Biochemist: The target is ribonuclease VapC from a Chloroflexota bacterium. Its sequence is MEALLDTSVLLGPEPTSHAIPDDSAISVVTLAELRVGVLVAADLEVRARRLALLSEVQQRFAALPVDDEVAQAYAEIVAAARRRGLRPRPFDALIAATALSQGVPVYARDRDFLKLPGVMVEIVT

The starting design is a 66-residue minibinder: MRSRVKYRDDPDYLKESLKDFAEIIEDLEEELIDSDDEEDKEQAKVFLEILIEQKDRALAKLKARE

Computed backbone of the complex, before any changes:
């Protein structure tokens, strides 16, 4: 595995700034975000498009669980962030912790990931 | 990259894991209370269930050894 993809990479068009590694994974956090997006969509066409994306993502990527190694990495990231006066969103910290536990970068469009201590980040456009 | 001792059934390791999961659970509970975003609140509810299950599995392993 070479990369962990944040949800923002999946929601946008294919990145032009970086090639996404063929051996990329996602977190179960990303699946939950996509699934919540399907459930809360009021417009039937929006819901159908979100469901199609969720289905494609589930077929294309392995989703990594939040296990004890991810939980340990989460604690390290959050402790370091708090020492700097930052309070990251739990979902971003969980995605970053998954990448850290695997020793790979997070690929993201959201520059907030750059604020997370100890996490390798590739910003894509 | 962190590689700790891989004794996942060790009581001290299990106690550390319980603390780690408890911290995530606390942060998700704060998200439920503090967030103005209903999608973020719904996701926090989903992840609370997942993390509580993980914590309960670790607790059950610890009780089996005590």
């Amino acid at each position: 595995m070479e990369a962990l993809l944040d949800t923002s990479v999946l929601l946008g068009p294919e990145p032009t700034s970086h090639a996404i590694p063929d051996d990329s994974a996602i977190s179960v956090v990303t699946l939950a975000e996509l699934r919540v997006g399907v459930l809360v969509a009021a417009d039937l066409e929006v819901r159908a498009r979100r469901l199609a994306l969720l289905s494609e993502v589930q077929q294309r990527f392995a989703a990594l669980p939040v296990d004890d190694e991810v939980a340990q990495a989460y604690a390290e990231i959050v402790a370091a962030a708090r020492r700097r006066g930052l309070r990251p969103r739990p979902f971003d910290a969980l995605i970053a912790a998954t990448a850290l536990s695997q020793g790979v970068p997070v690929y993201a469009r959201d520059r907030d990931f750059l604020k997370l201590p100890g996490v390798m980040v590739e910003i894509v456009t | 990259m962190r590689s700790r001792v891989k004794y996942r059934d060790d009581p001290d390791y299990l106690k550390e894991s319980l603390k780690d999961f408890a911290e995530i659970i606390e942060d998700l509970e704060e998200e439920l209370i503090d967030s103005d975003d209903e999608e973020d609140k719904e996701q926090a509810k989903v992840f609370l269930e997942i993390l509580i299950e993980q914590k309960d599995r670790a607790l059950a392993k610890l009780k089996a050894r005590e």

What is the site like?

Structural biologist: It is mostly helical, with hydrophobic target residues such as V29, V36, Y74 and F91 bordered by acidic D68 and E69 and basic R82, R87 and R89. All structures here are computer models, and the binding effects are predicted from them rather than measured.

Biochemist: Each variant is built on the best binder so far, the baseline, and compared with it. What comes of R to K at position 2, R to H at position 4 and F to L at position 21?

Structural biologist: That variant is predicted to bind far worse. In the baseline, binder R4 rests against target Q72, and F21 in helix 2 covers target D67, D68 and A71. Leucine may fill that space poorly, but the variant has no reliable placement to check.

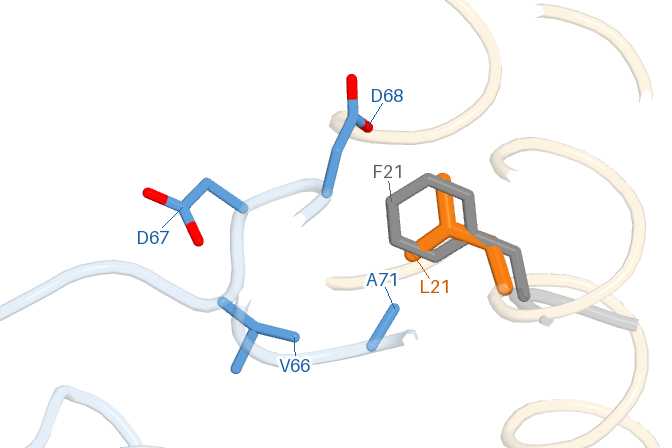
F to L at position 21 near target D67, D68 and A71, with the old side chain gray, the new one orange and target residues blue. Throughout, dashed lines are the polar contacts of just the one model drawn; some don't hold up in repeat predictions, and the text doesn't count them.

Biochemist: What about R to E at position 8 and I to V at position 24?

Structural biologist: Predicted binding is far worse, and the new contacts are uncertain. Binder R8 pairs with target D68 and E69, which glutamate would probably repel. Valine also trims a carbon from I24, which nestles against target A71, Y74 and L94.

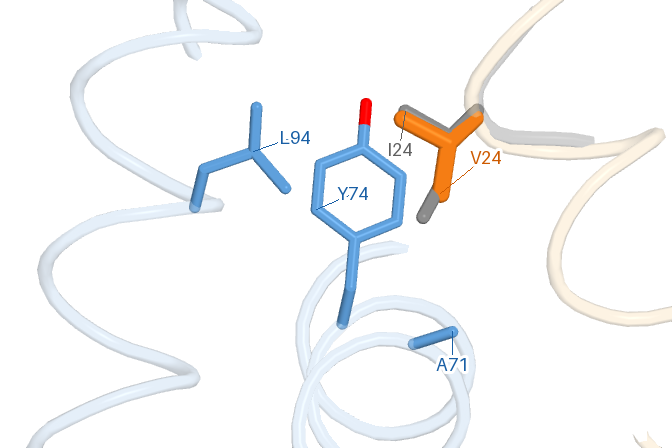
I to V at position 24, beside target A71, Y74 and L94.

Biochemist: And Y to F at position 13, A to R at position 44 and F to P at position 47?

Structural biologist: This is also predicted to bind far worse. Binder F13 lacks the hydroxyl that bonds to target D68, and P47 keeps target V29 but loses V28 and A32. The binder shifts, perhaps because proline distorts helix 3, and its D40 loses a salt bridge to target R89.

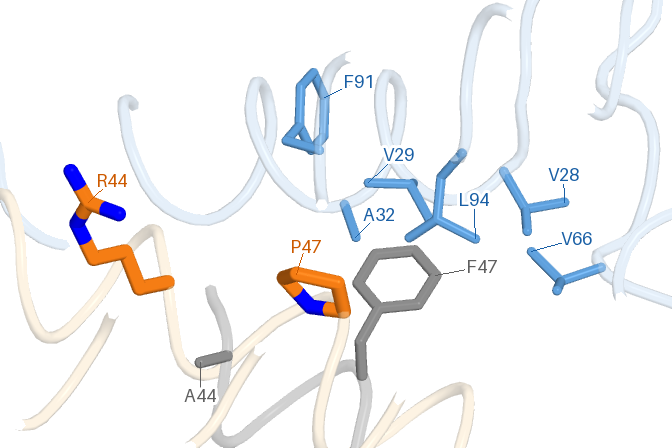
F to P at position 47 and A to R at position 44, with target V28, V29, A32 and F91.

Biochemist: How do D to N at position 20 and L to M at position 51 fare?

Structural biologist: The variant is predicted to bind better and becomes the baseline. Binder N20 still touches target A71, and M51 still touches target V66. Binder S17 gains a hydrogen bond to target D68 as Y13 loses one. Removing a negative charge near that acidic patch may help, though neither replacement is tested alone.

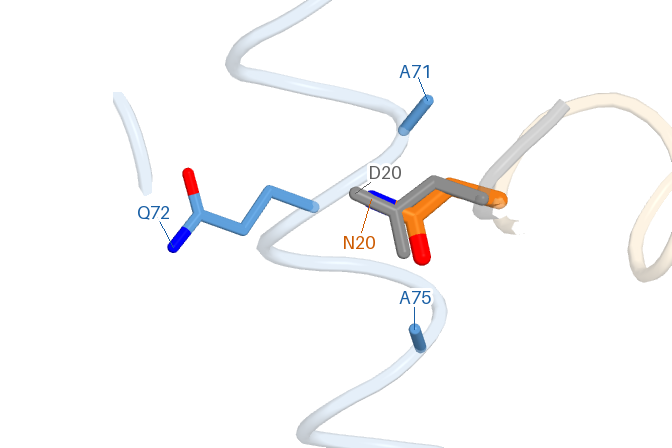
D to N at position 20, near target A71, Q72 and A75.

Biochemist: What about N to Q at position 20, D to N at position 27 and V to I at position 46?

Structural biologist: Binding is predicted to be much worse, with no dependable arrangement of the complex. Binder D27 hydrogen-bonds to target Y74 and pairs with target R82. Neutral asparagine cannot form that salt bridge, which is one plausible cause.

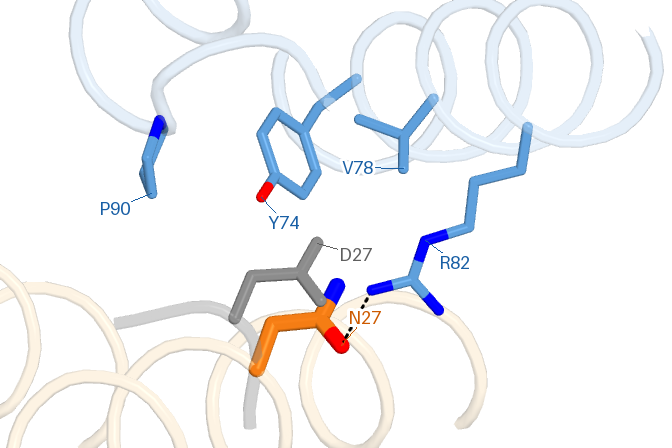
D to N at position 27, with target Y74 and R82.

Biochemist: And R to M at position 2, E to L at position 23 and Q to V at position 43?

Structural biologist: This one is predicted to bind better, so all three carry forward. Binder L23 reaches target Y74 as well as A75. V43 gives up a hydrogen bond to the target's V29 backbone but adds V36 alongside E33 and F91. M2 makes no lasting contact, so added hydrophobic packing seems the likelier explanation.

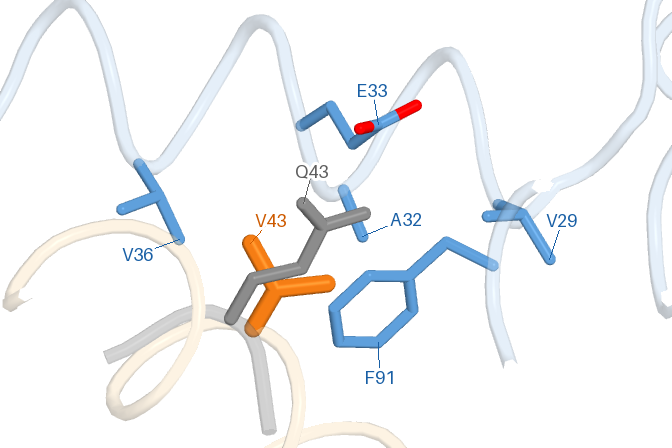
Q to V at position 43, among target V29, E33, V36 and F91.

Biochemist: What follows from D to G at position 40, E to D at position 42 and A to K at position 44?

Structural biologist: The prediction is worse binding. Binder K44 meets target F91, but G40 loses target R89 and F91, and the shorter D42 only grazes target V36 and V40. Glycine may also loosen the helix.

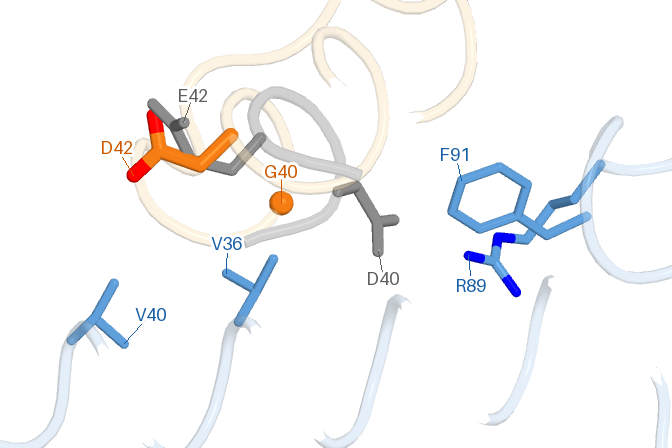
E to D at position 42 and D to G at position 40, with target V36, V40, R89 and F91.

Biochemist: How about I to L at position 24, D to Q at position 27 and V to A at position 43?

Structural biologist: It is predicted to bind far worse and cannot be placed with confidence. The replacements reshape the side chain against target L94, remove the charge facing target R82 and shrink the one against target V36. Any of these could matter.

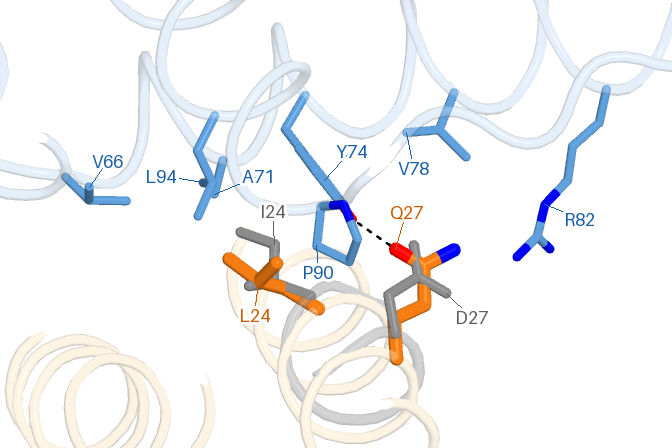
I to L at position 24 and D to Q at position 27, near target Y74, R82 and L94.

Biochemist: And D to V at position 40, E to Q at position 42 and V to Q at position 43?

Structural biologist: Predicted binding is about the same, so the baseline stays. Binder V40 keeps target F91 without the R89 salt bridge, and Q43 reaches the same neighbors as valine. Neither that bridge nor V43 appears essential.

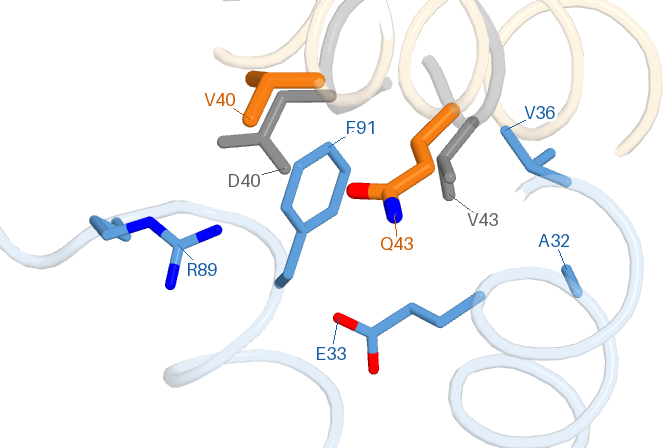
V to Q at position 43 and D to V at position 40, with target E33, V36, R89 and F91.

Biochemist: What of F to Y at position 21, L to W at position 23 and I to S at position 24?

Structural biologist: Far worse binding is expected, and the geometry is unresolved. Small, polar serine probably suits the hydrophobic patch at target A71, Y74 and L94 badly, although the larger side chains could also interfere.

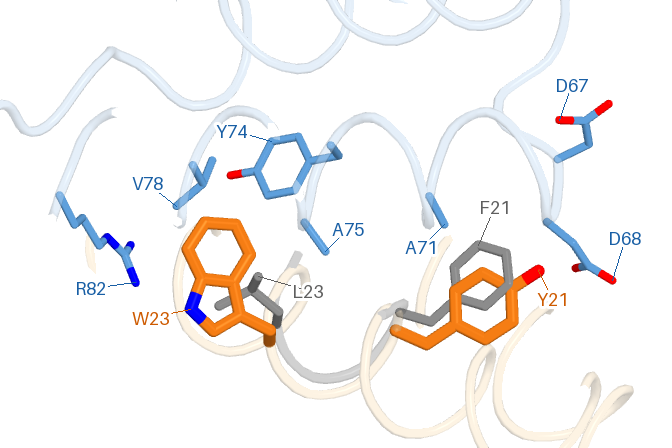
L to W at position 23 and F to Y at position 21, overlaid on the baseline's pose near target D68, A71, Y74 and A75.

Biochemist: And R to K at position 8, D to Y at position 40 and E to F at position 42?

Structural biologist: The prediction is essentially unchanged, and so the baseline holds. Binder positions 8 and 40 lose their salt bridges, while Y40 lies against target R89 and F91, and F42 against target V36 and V40. Aromatic packing may offset the lost charge pairs.

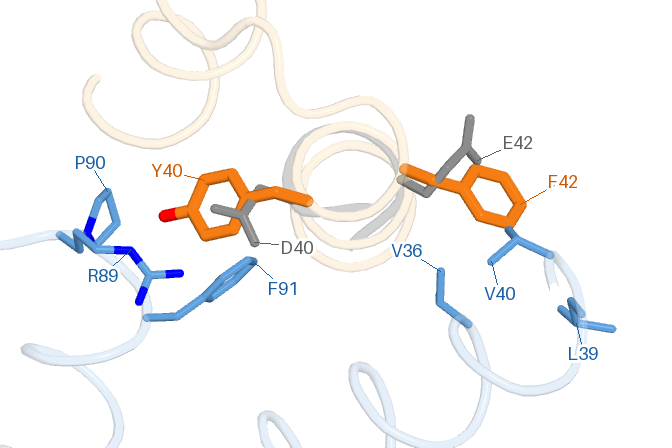
D to Y at position 40 and E to F at position 42, beside target V36, V40, R89 and F91.

Biochemist: What happens with F to V at position 21, L to M at position 28 and F to W at position 47?

Structural biologist: The variant is predicted to bind much worse. Binder M28 and W47 retain the old contacts, but V21 falls short of target D68 and A71, and Q54 loses its hydrogen bond to the target's V66 backbone. Either the lost ring at 21 or tryptophan's bulk might be responsible.

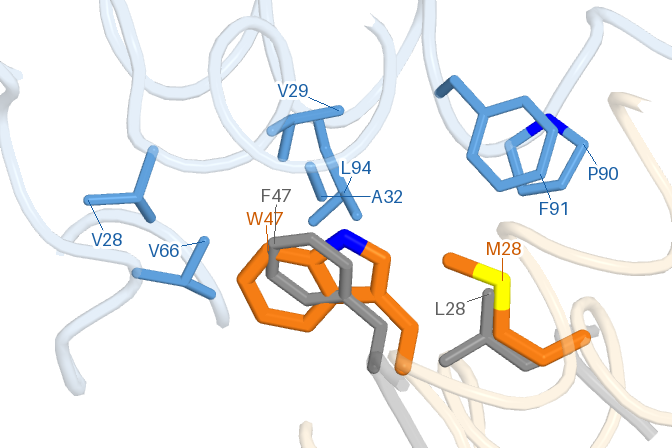
F to W at position 47 and L to M at position 28, with target V29, V66, P90 and F91.

Biochemist: And Y to R at position 13, N to W at position 20 and V to H at position 43?

Structural biologist: Modelled binding is far worse, and no trustworthy complex emerges. Tryptophan may crowd target A71 and Q72, and polar histidine may fit poorly beside target V36 and F91, but that is conjecture.

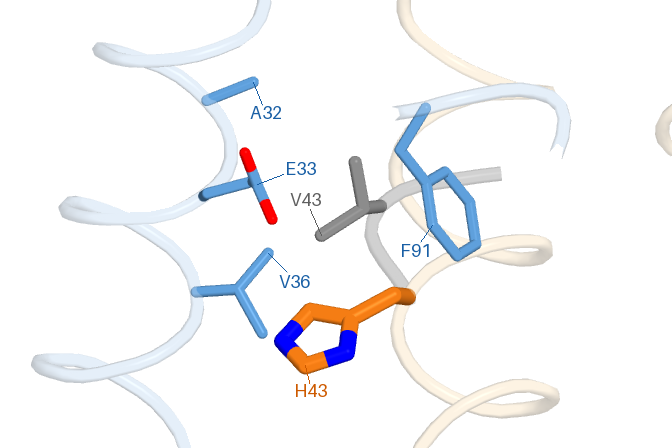
V to H at position 43, near target E33, V36 and F91.

Biochemist: How about V to F at position 43 and Q to H at position 54?

Structural biologist: That variant is predicted to bind worse. Binder H54 preserves the backbone hydrogen bond to target V66, whereas F43 trades target V36 for A32. A ring may be too bulky there.

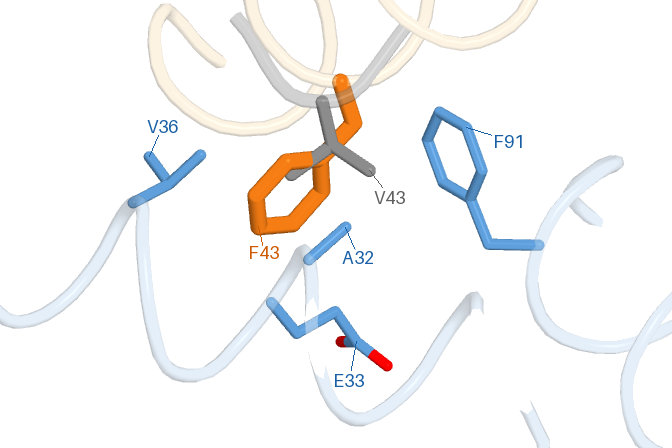
V to F at position 43, among target A32, E33, V36 and F91.

Biochemist: What about S to R at position 17, L to F at position 23 and A to L at position 44?

Structural biologist: It is predicted to bind far worse. Binder R17 gains a salt bridge to target D68, F23 adds target V78 and R82, and L44 meets target F91. Yet binder N20, F21 and L28 lose contacts, so the larger side chains may displace their neighbors.

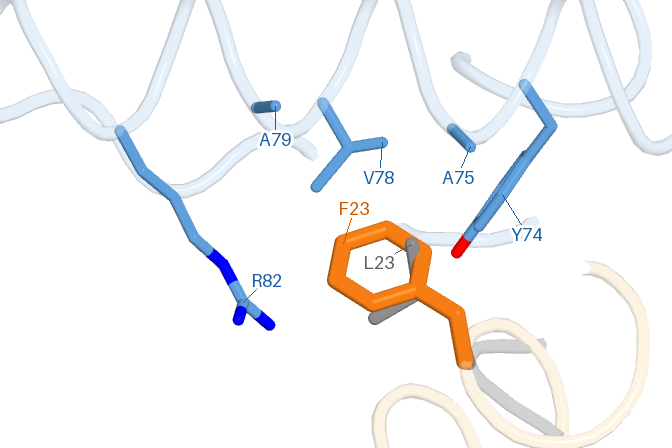
L to F at position 23, with target Y74, A75, V78 and R82.

Biochemist: And N to E at position 20, F to L at position 47 and Q to A at position 54?

Structural biologist: Predicted binding stays about level, and none is kept. Binder L47 exchanges target V28 and V66 for A32 and F91. E20 adds target A75, perhaps balancing the hydrogen bond lost at binder position 54.

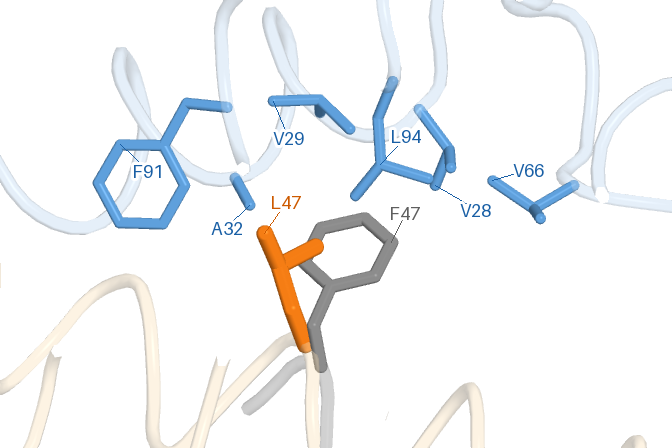
F to L at position 47, near target V28, A32, V66 and F91.

Biochemist: What comes of S to M at position 17, F to L at position 47 and A to H at position 58?

Structural biologist: This variant is predicted to bind better and becomes the baseline. Binder M17 rests on target D68, H58 and Y13 gain hydrogen bonds to it, and N20 gains one to target Q72. L47 again touches target V29, A32 and F91. Since L47 also appears in the level variant, the gain may arise around target D68, though nothing isolates it.

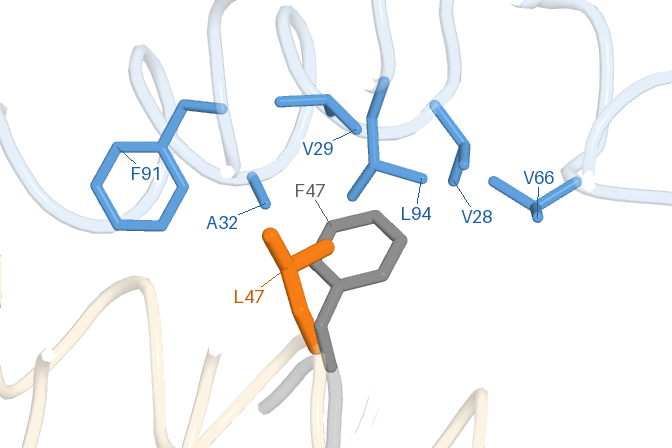
F to L at position 47, beside target V29, A32 and F91.

Biochemist: Which design is best overall?

Structural biologist: That one, which is predicted to bind far better than the start. It carries M2, M17, N20, L23, V43, L47, M51 and H58: MMSRVKYRDDPDYLKEMLKNFALIIEDLEEELIDSDDEEDKEVAKVLLEIMIEQKDRHLAKLKARE

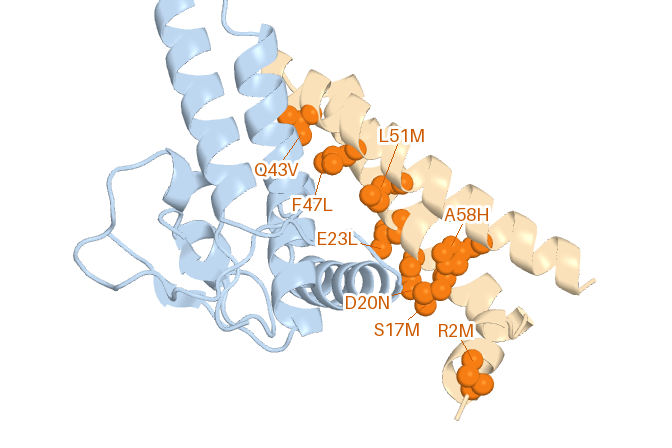
The whole final complex, with the target pale blue, the binder pale orange and side chains that differ from the start as orange spheres.

Biochemist: So what does this target want from a binder?

Structural biologist: The predictions favor two helices with closely fitted hydrophobic side chains. Binder F21, L23 and I24 cover the patch around target A71 and Y74, while L28, V43 and L47 surround target F91, and M51 meets target V66. At the rim, they favor acidic D27 facing target R82, neutral N20 by target Q72, and basic or hydrogen-bonding R8, Y13 and H58 around target D68. Binder positions 40 and 42 tolerate uncharged and aromatic residues.

Because replacements come in groups, the cautions are inferences. On the binder, the predictions argue against shrinking F21 or I24, neutralizing D27, reversing the charge at 8, putting rings at 23 or 43, or introducing proline or glycine into helix 3.